# Design review: a nanobody against a Methylobacterium DUF6894 protein

The target was a DUF6894 domain-containing protein from Methylobacterium, possibly one domain of it: MRYFTDFTDDRGLSRDEEGLPFADCHAACLSATEALVEAAQDRLRVRADRPAPGDAGLVLETRVRDATGSTVFRARLTLDLDWQAADG

The starting binder was a 119-residue nanobody (VHH): QVQLVESGGGLVQAGGSLRLSCAASGYTGSILYTGWYRQAPGKERELVAGIFSRSGSTYYADSVKGRFTISRDNAKNTVYLQMNSLKPEDTAVYYCAALVREDGFRTYWGQGTQVTVSS

Predicted starting complex, target first:
């Protein structure tokens, strides 16, 4: 069955127009989840600058749609940065 | 520009083996999932096998379990399909497709390679 994997970050929504057949929903959802984690790693690894004081973090989201256009899965990854929290 | 190039197809007798290759190039992000698909004349394109790049988890259609093996060579950015114990029913054009993360997720397809299994 064909599934469509959408991605959202601070730059907006990237809609999957073509889709890709998977064995079932679980396979498509696993693909989307692994992709979300990798996107977060890329955002953290490839940047030349370190997180700086004042950076709020990272919010990434993926959605899997089926052939009817219905969302059948969502995954959201949030990294919250809390500078100086240890000394309260 | 992302390109997927299949190779390794051909004519083989039933019971024989072939190894298909899918070489990926031109991507700026990462390849998340690669699948092999096949289309026989007059039929719909069907999923044969898939592999997730990071976890290495694999999937196989019931019709090929135990006979086909999908694998990935990270150094060459190439995904293989080892096809053993081939049957005439395996005759098809085989395509690779990949889900690639760039700004968002995009699907790319190769041009296909013909596999013909004679009895």
């Amino acid at each position: 069955m064909r599934y469509f994997t959408d991605f959202t970050d601070d730059r907006g929504l990237s809609r999957d127009e073509e889709g890709l057949p998977f064995a079932d929903c679980h396979a498509a959802c696993l693909s989307a989840t692994e992709a979300l984690v990798e996107a977060a790693q890329d955002r953290l690894r490839v940047r030349a600058d370190r997180p700086a004081p004042g950076d709020a973090g990272l919010v990434l989201e993926t959605r899997v749609r089926d052939a009817t256009g219905s969302t059948v899965f969502r995954a959201r990854l949030t990294l919250d940065l809390d500078w100086q929290a240890a000394d309260g | 520009q992302v390109q997927l190039v299949e190779s390794g197809g051909g004519l083989v007798q039933a019971g024989g083996s072939l190894r298909l290759s899918c070489a990926a190039s031109g991507y700026t992000g990462s390849i998340l999932y690669t699948g092999w698909y096949r289309q026989a004349p007059g039929k719909e394109r069907e999923l044969v096998a898939g592999i997730f790049s990071r976890s290495g988890s694999t999937y196989y259609a019931d019709s090929v379990k135990g006979r086909f093996t999908i694998s990935r060579d990270n150094a060459k950015n190439t995904v293989y399909l080892q096809m053993n114990s081939l049957k005439p029913e395996d005759t098809a054009v085989y395509y690779c497709a990949a889900l690639v993360r760039e700004d968002g997720f995009r699907t790319y397809w190769g041009q296909g390679t013909q596999v013909t299994v004679s009895s």

The site centred on a target helix, where Ala35 and Ala39 lie among the acidic Glu34, Glu38 and Asp42, followed by Arg43 and Arg45. Beside it were strand residues Thr5, Phe7, Leu20 and Pro21, and a loop carrying Arg11. Nanobody numbering is sequential along the chain.

All structures and changes in binding described here were computed, not measured. Each design was made from, and compared with, the best so far, called the incumbent.

## 1. Phe105Pro

Phe105, in the binder's CDR3, rested against the target's Thr5, Phe7 and Ala35. Predicted binding with proline remained comparable, and the starting design stayed the incumbent. Proline kept Thr5 and Phe7 but lost Ala35, suggesting that a smaller nonpolar ring could suffice.

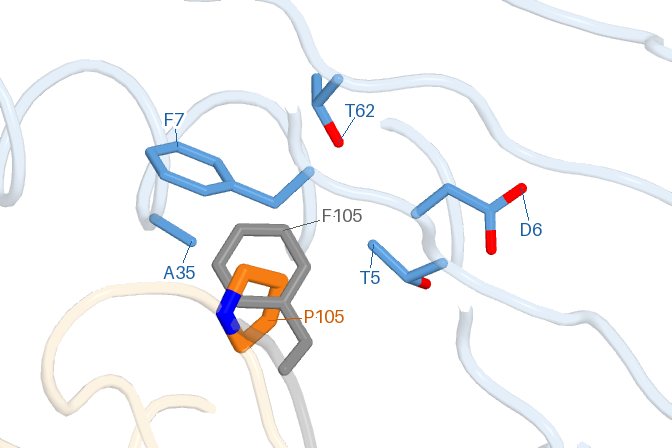
Phe105Pro near target Thr5, Phe7 and Ala35, with the old side chain gray, the new one orange and target residues blue. Only one of the repeated predictions is pictured each time, with dashes for its possible hydrogen bonds; the text goes by what most predictions agree on, which may be fewer bonds.

## 2. Ala97Ile

Ala97, at the base of CDR3, only grazed the target's Leu20. The isoleucine variant was predicted to engage less tightly than the incumbent and was dropped. It could not be placed reliably on the target; the branched side chain may have lacked room.

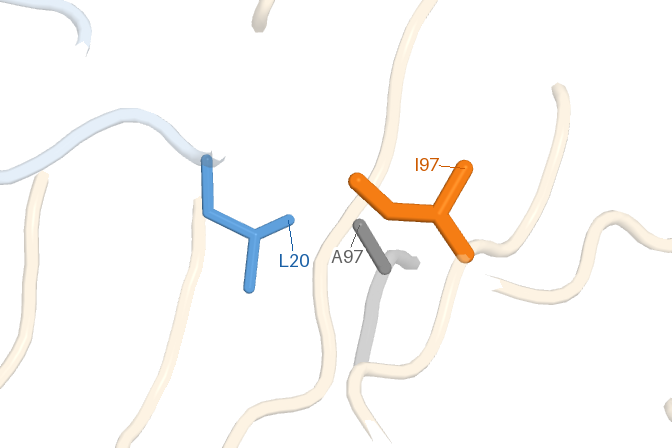
Ala97Ile beside target Leu20.

## 3. Phe105Met

This change put a flexible chain in place of the ring contacting target Thr5, Phe7 and Ala35. The modelled binder plausibly bound about the same, so the incumbent stood. Methionine retained Thr5 and Ala35 but not Phe7, and binder Arg54 lost its packing with Glu38. Aromaticity appeared dispensable at 105.

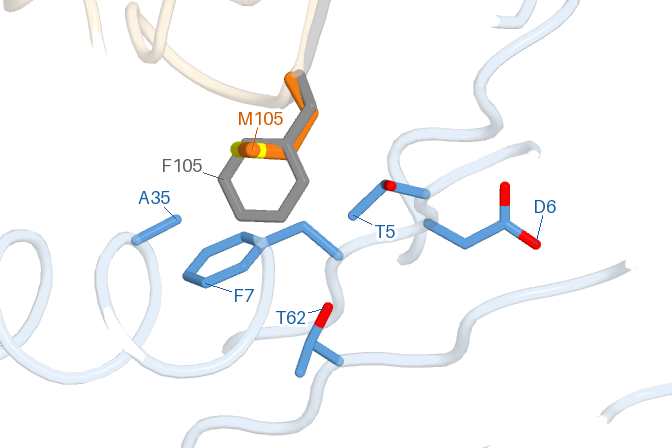
Phe105Met near target Thr5, Phe7 and Ala35.

## 4. Tyr33Phe

Tyr33 in CDR1 lay against the target's Leu20 and Phe22. Predicted binding deteriorated with phenylalanine, and tyrosine stayed. No dependable binding arrangement emerged. Only a hydroxyl had been removed, and the original contacts do not explain why it mattered.

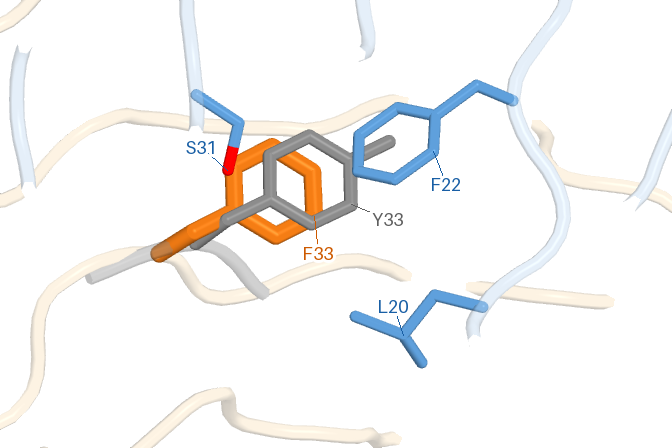
Tyr33Phe near target Leu20, Phe22 and Ser31.

## 5. Tyr33Leu

Here an aliphatic side chain replaced the same ring beside target Leu20 and Phe22. This binder was expected to hold less tightly than the incumbent and was set aside. Its placement was uncertain too, so hydrophobicity alone seemed insufficient at 33.

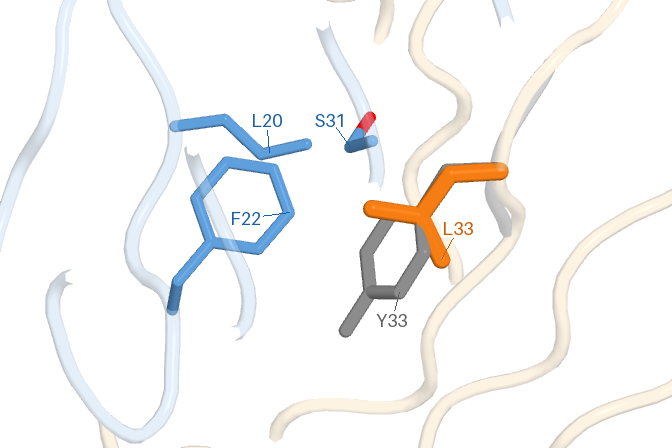
Tyr33Leu, overlaid on the earlier design's pose, near target Leu20, Phe22 and Ser31.

## 6. Thr107Leu

Thr107 in CDR3 contacted the target's Glu18 and Leu20. With leucine, the model suggested worse binding, and threonine was retained. The complex could not be modelled with confidence. A larger, wholly nonpolar residue may have fitted poorly beside the acidic Glu18.

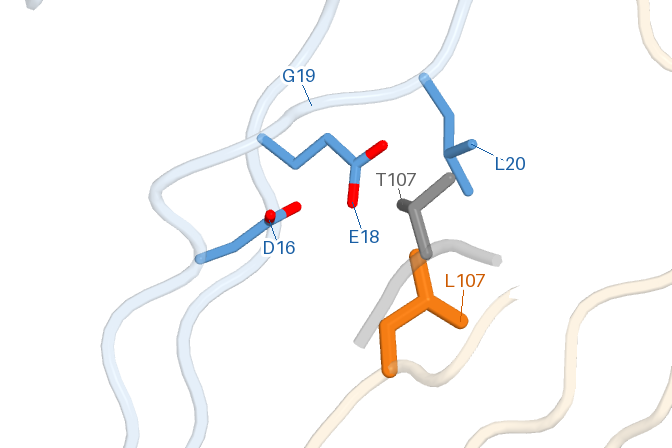
Thr107Leu near target Asp16, Glu18 and Leu20.

## 7. Arg101Leu

Arg101 in CDR3 lay against the target's Ala39 and Asp42, forming a salt bridge with the latter. Predicted binding improved with leucine, and this design became the incumbent.

Leu101 gave up the salt bridge but kept both neighbours and added Phe7 and Arg43. Elsewhere, binder Leu32, Phe52 and Arg54 gained helix contacts, while Tyr33, Tyr37 and Tyr59 lost contacts with target Leu20, Pro21 and Ala23. Covering the nonpolar Phe7 and Ala39 probably outweighed the charge pair, and removing a positive charge near Arg43 may have helped.

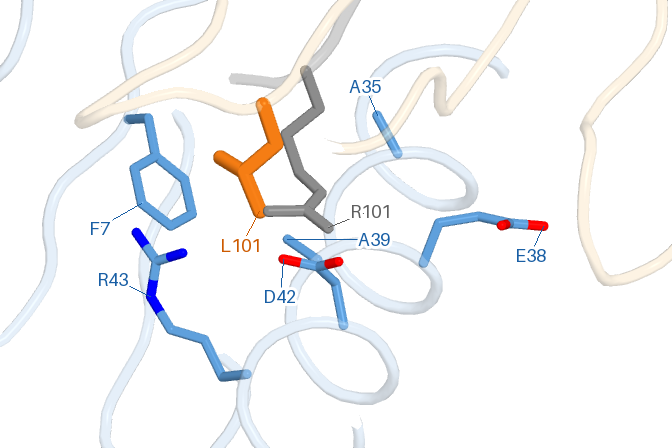
Arg101Leu near target Phe7, Ala39, Asp42 and Arg43.

## 8. Phe52Tyr

Phe52 in CDR2 covered Ser31, Glu34, Ala35 and Glu38 on the target helix. The tyrosine variant was predicted to engage less tightly than the incumbent and was discarded. Tyr52 hydrogen-bonded to Ser31 but lost Ala35 and Glu38. Binder Ser57 also lost its hydrogen bond to Glu34, and Leu101 its contact with Phe7. Satisfying the hydroxyl may have pulled the ring away from useful packing.

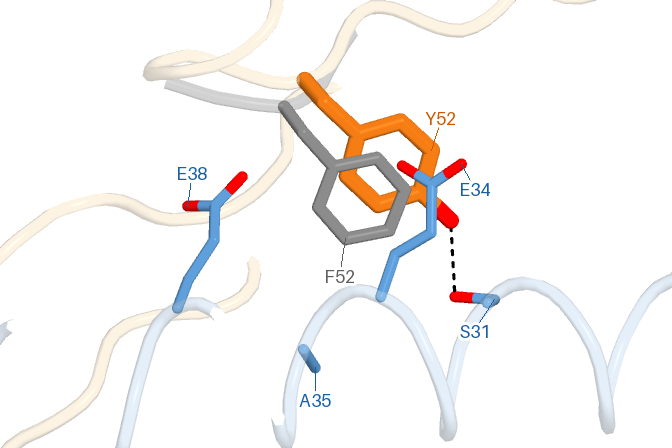
Phe52Tyr near target Ser31, Glu34, Ala35 and Glu38.

## 9. Phe52Trp

An indole replaced the phenyl ring over the same four helix residues. Modelled binding was far better, and Trp52 joined Leu101 in the incumbent. Tryptophan kept all four contacts, although binder Tyr37, Ser57 and Trp109 lost contacts with Leu20, Glu34 and Glu18, respectively. With no new partners, the gain probably came from a broader ring covering the same surface more fully.

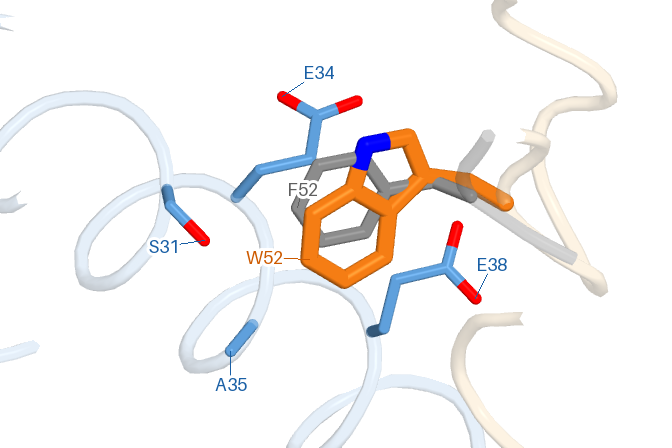
Phe52Trp near target Ser31, Glu34, Ala35 and Glu38.

## 10. Asp103Leu

Asp103 in CDR3 formed a salt bridge with the target's Arg11. Predicted binding deteriorated sharply with leucine, so aspartate stayed. Leu103 merely brushed Phe7, Arg11, Ser14 and Arg43. Other contacts shifted, with binder Trp52 and Ser55 losing interactions with Glu38. Unlike at 101, the charge pair was apparently surrendered without useful packing in return.

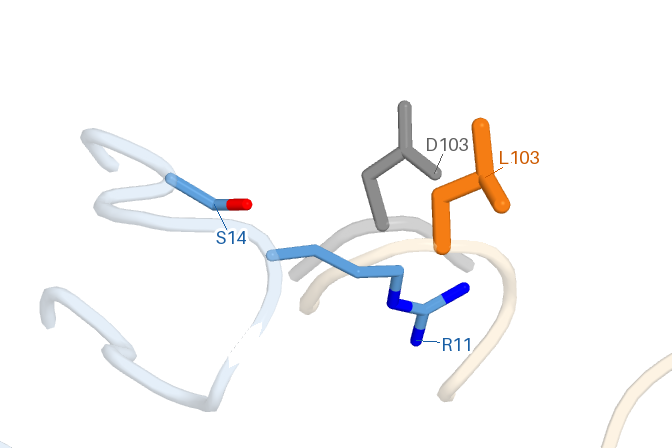
Asp103Leu near target Arg11 and Ser14.

## 11. Glu102Trp

Glu102 in CDR3 made only marginal contact with the target's Arg43. The tryptophan variant was expected to bind far less tightly than the incumbent and was rejected. It had no reliable placement. So faint a contact hardly explains the loss; loop shape or longer-range attraction may have mattered.

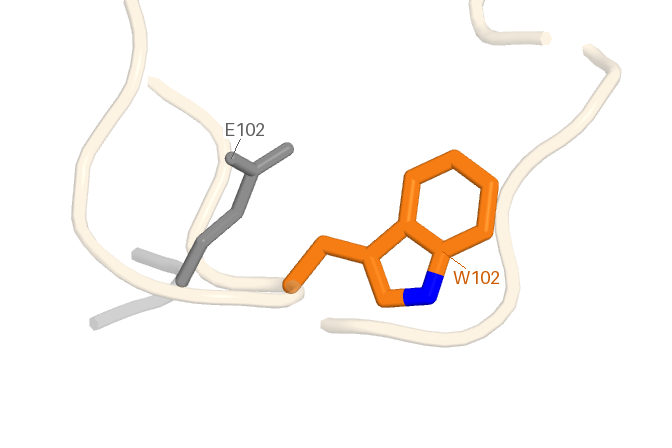
Glu102Trp, overlaid on the earlier design's pose, with no target residue close enough to draw.

## 12. Arg54Ser

Arg54 in CDR2 contacted the target's Glu38, Gln41 and Arg45 and made a backbone hydrogen bond with Glu38. It formed a salt bridge with Asp42 but sat near the like charge of Arg45. With serine, modelled binding was about the same, and the incumbent stood. Only the backbone bond survived, while binder Phe105 gained Ala39. Arginine's favourable contacts may have been offset by repulsion from Arg45.

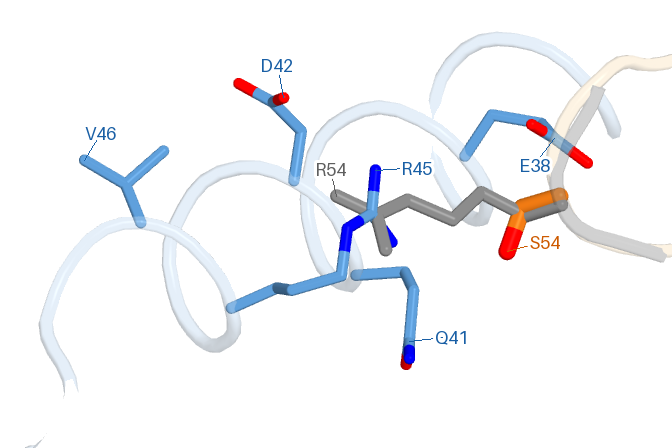
Arg54Ser near target Glu38, Gln41, Asp42 and Arg45.

## 13. Ser30Arg

Ser30 in CDR1, initially hydrogen-bonded to target Glu38, bonded to Asp42 in the incumbent. Predicted binding deteriorated greatly with arginine, and serine was kept. No trustworthy complex emerged. Despite the nearby acids, arginine may have been too long, or too close to the target's Arg45.

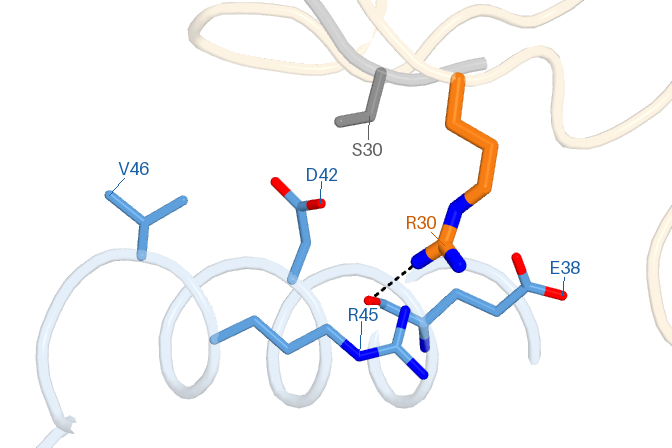
Ser30Arg near target Glu38, Asp42 and Arg45.

## 14. Ser55Arg

Ser55 in CDR2 made both side-chain and backbone hydrogen bonds with the target's Glu38. The arginine variant was predicted to engage far less tightly than the incumbent and was dropped. Arg55 traded those bonds for a salt bridge with Glu34. Binder Arg54 gained one with Glu38, but Trp52 lost its packing there and Leu32 lost Ala39. The new charge pairs apparently could not replace a close fit around Glu38.

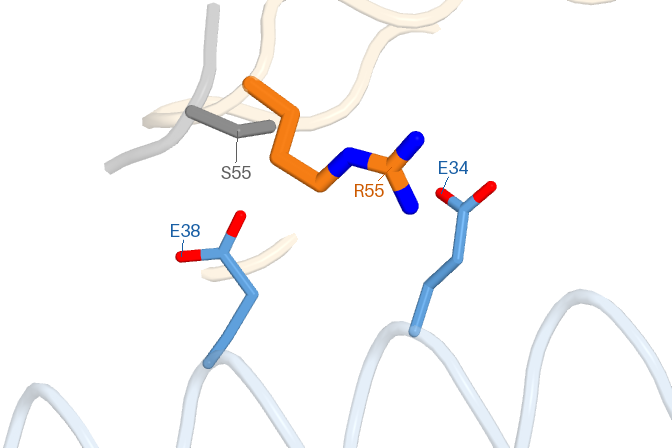
Ser55Arg near target Glu34 and Glu38.

## 15. Phe105Asp

This change introduced a charge where Phe105 met target Thr5, Phe7 and Ala35. Modelled binding was far worse, and phenylalanine remained. The binder's position became uncertain. Since proline and methionine had been tolerated earlier, the likely cost was burying a carboxylate against a largely nonpolar patch.

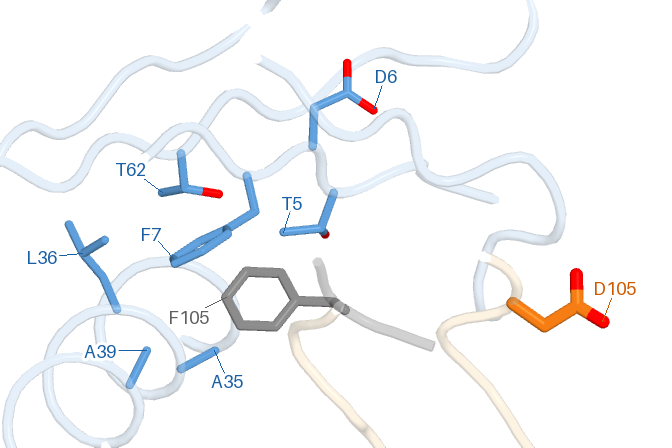
Phe105Asp, overlaid on the earlier design's pose, near target Thr5, Phe7, Ala35 and Ala39.

## 16. Arg54Tyr

Arg54 still lay along target Glu38, Gln41 and Arg45, paired with Asp42. Predicted binding improved with tyrosine, and the change was kept. Tyr54 preserved the backbone bond with Glu38, contacted all four residues and hydrogen-bonded to Asp42. Binder Leu32 gained Asp42, Phe105 gained Ala39, and Ser53 added a backbone bond with Glu38. Serine had removed the repulsion along with the packing; tyrosine probably gained by removing only the repulsion.

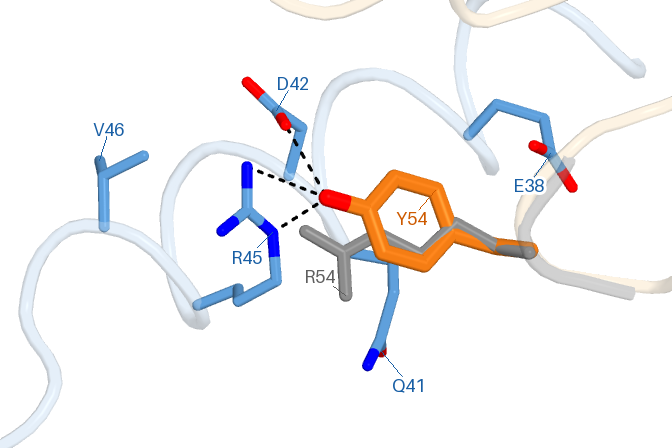
Arg54Tyr near target Glu38, Gln41, Asp42 and Arg45.

## What the target wants from a binder

The best design combined Arg101Leu, Phe52Trp and Arg54Tyr. It had a confidently modelled interface and was predicted to bind far better than the start.

Final sequence: QVQLVESGGGLVQAGGSLRLSCAASGYTGSILYTGWYRQAPGKERELVAGIWSYSGSTYYADSVKGRFTISRDNAKNTVYLQMNSLKPEDTAVYYCAALVLEDGFRTYWGQGTQVTVSS

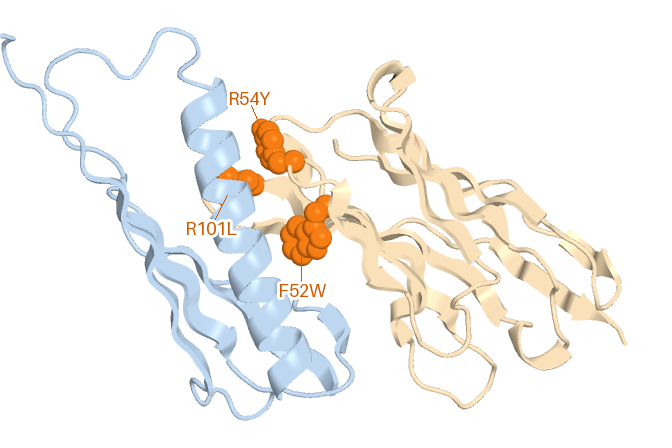
The final complex, with the target pale blue, the binder pale orange and side chains that differ from the start as orange spheres.

The predictions favor broad, uncharged side chains along the target helix: tryptophan at binder position 52 over Ala35, and tyrosine at 54 beside Asp42 and Arg45. They favor leucine at 101 and a nonpolar residue at 105, covering Phe7 and Ala39. Small serines at 30 and 55 supplied hydrogen bonds to the helix's acids. Binder Leu32 also lay on the helix, while Tyr37, Thr107 and Trp109 covered the Leu20–Pro21 patch.

The predictions also favor leaving Tyr33, Ala97, Glu102, Asp103 and Thr107 in place, though few alternatives were tried. They argue against tyrosine at 52, aspartate at 105, and arginine at 30 or 55. Although this helix is acidic, close packing and short hydrogen bonds served it better in the models than added positive charge.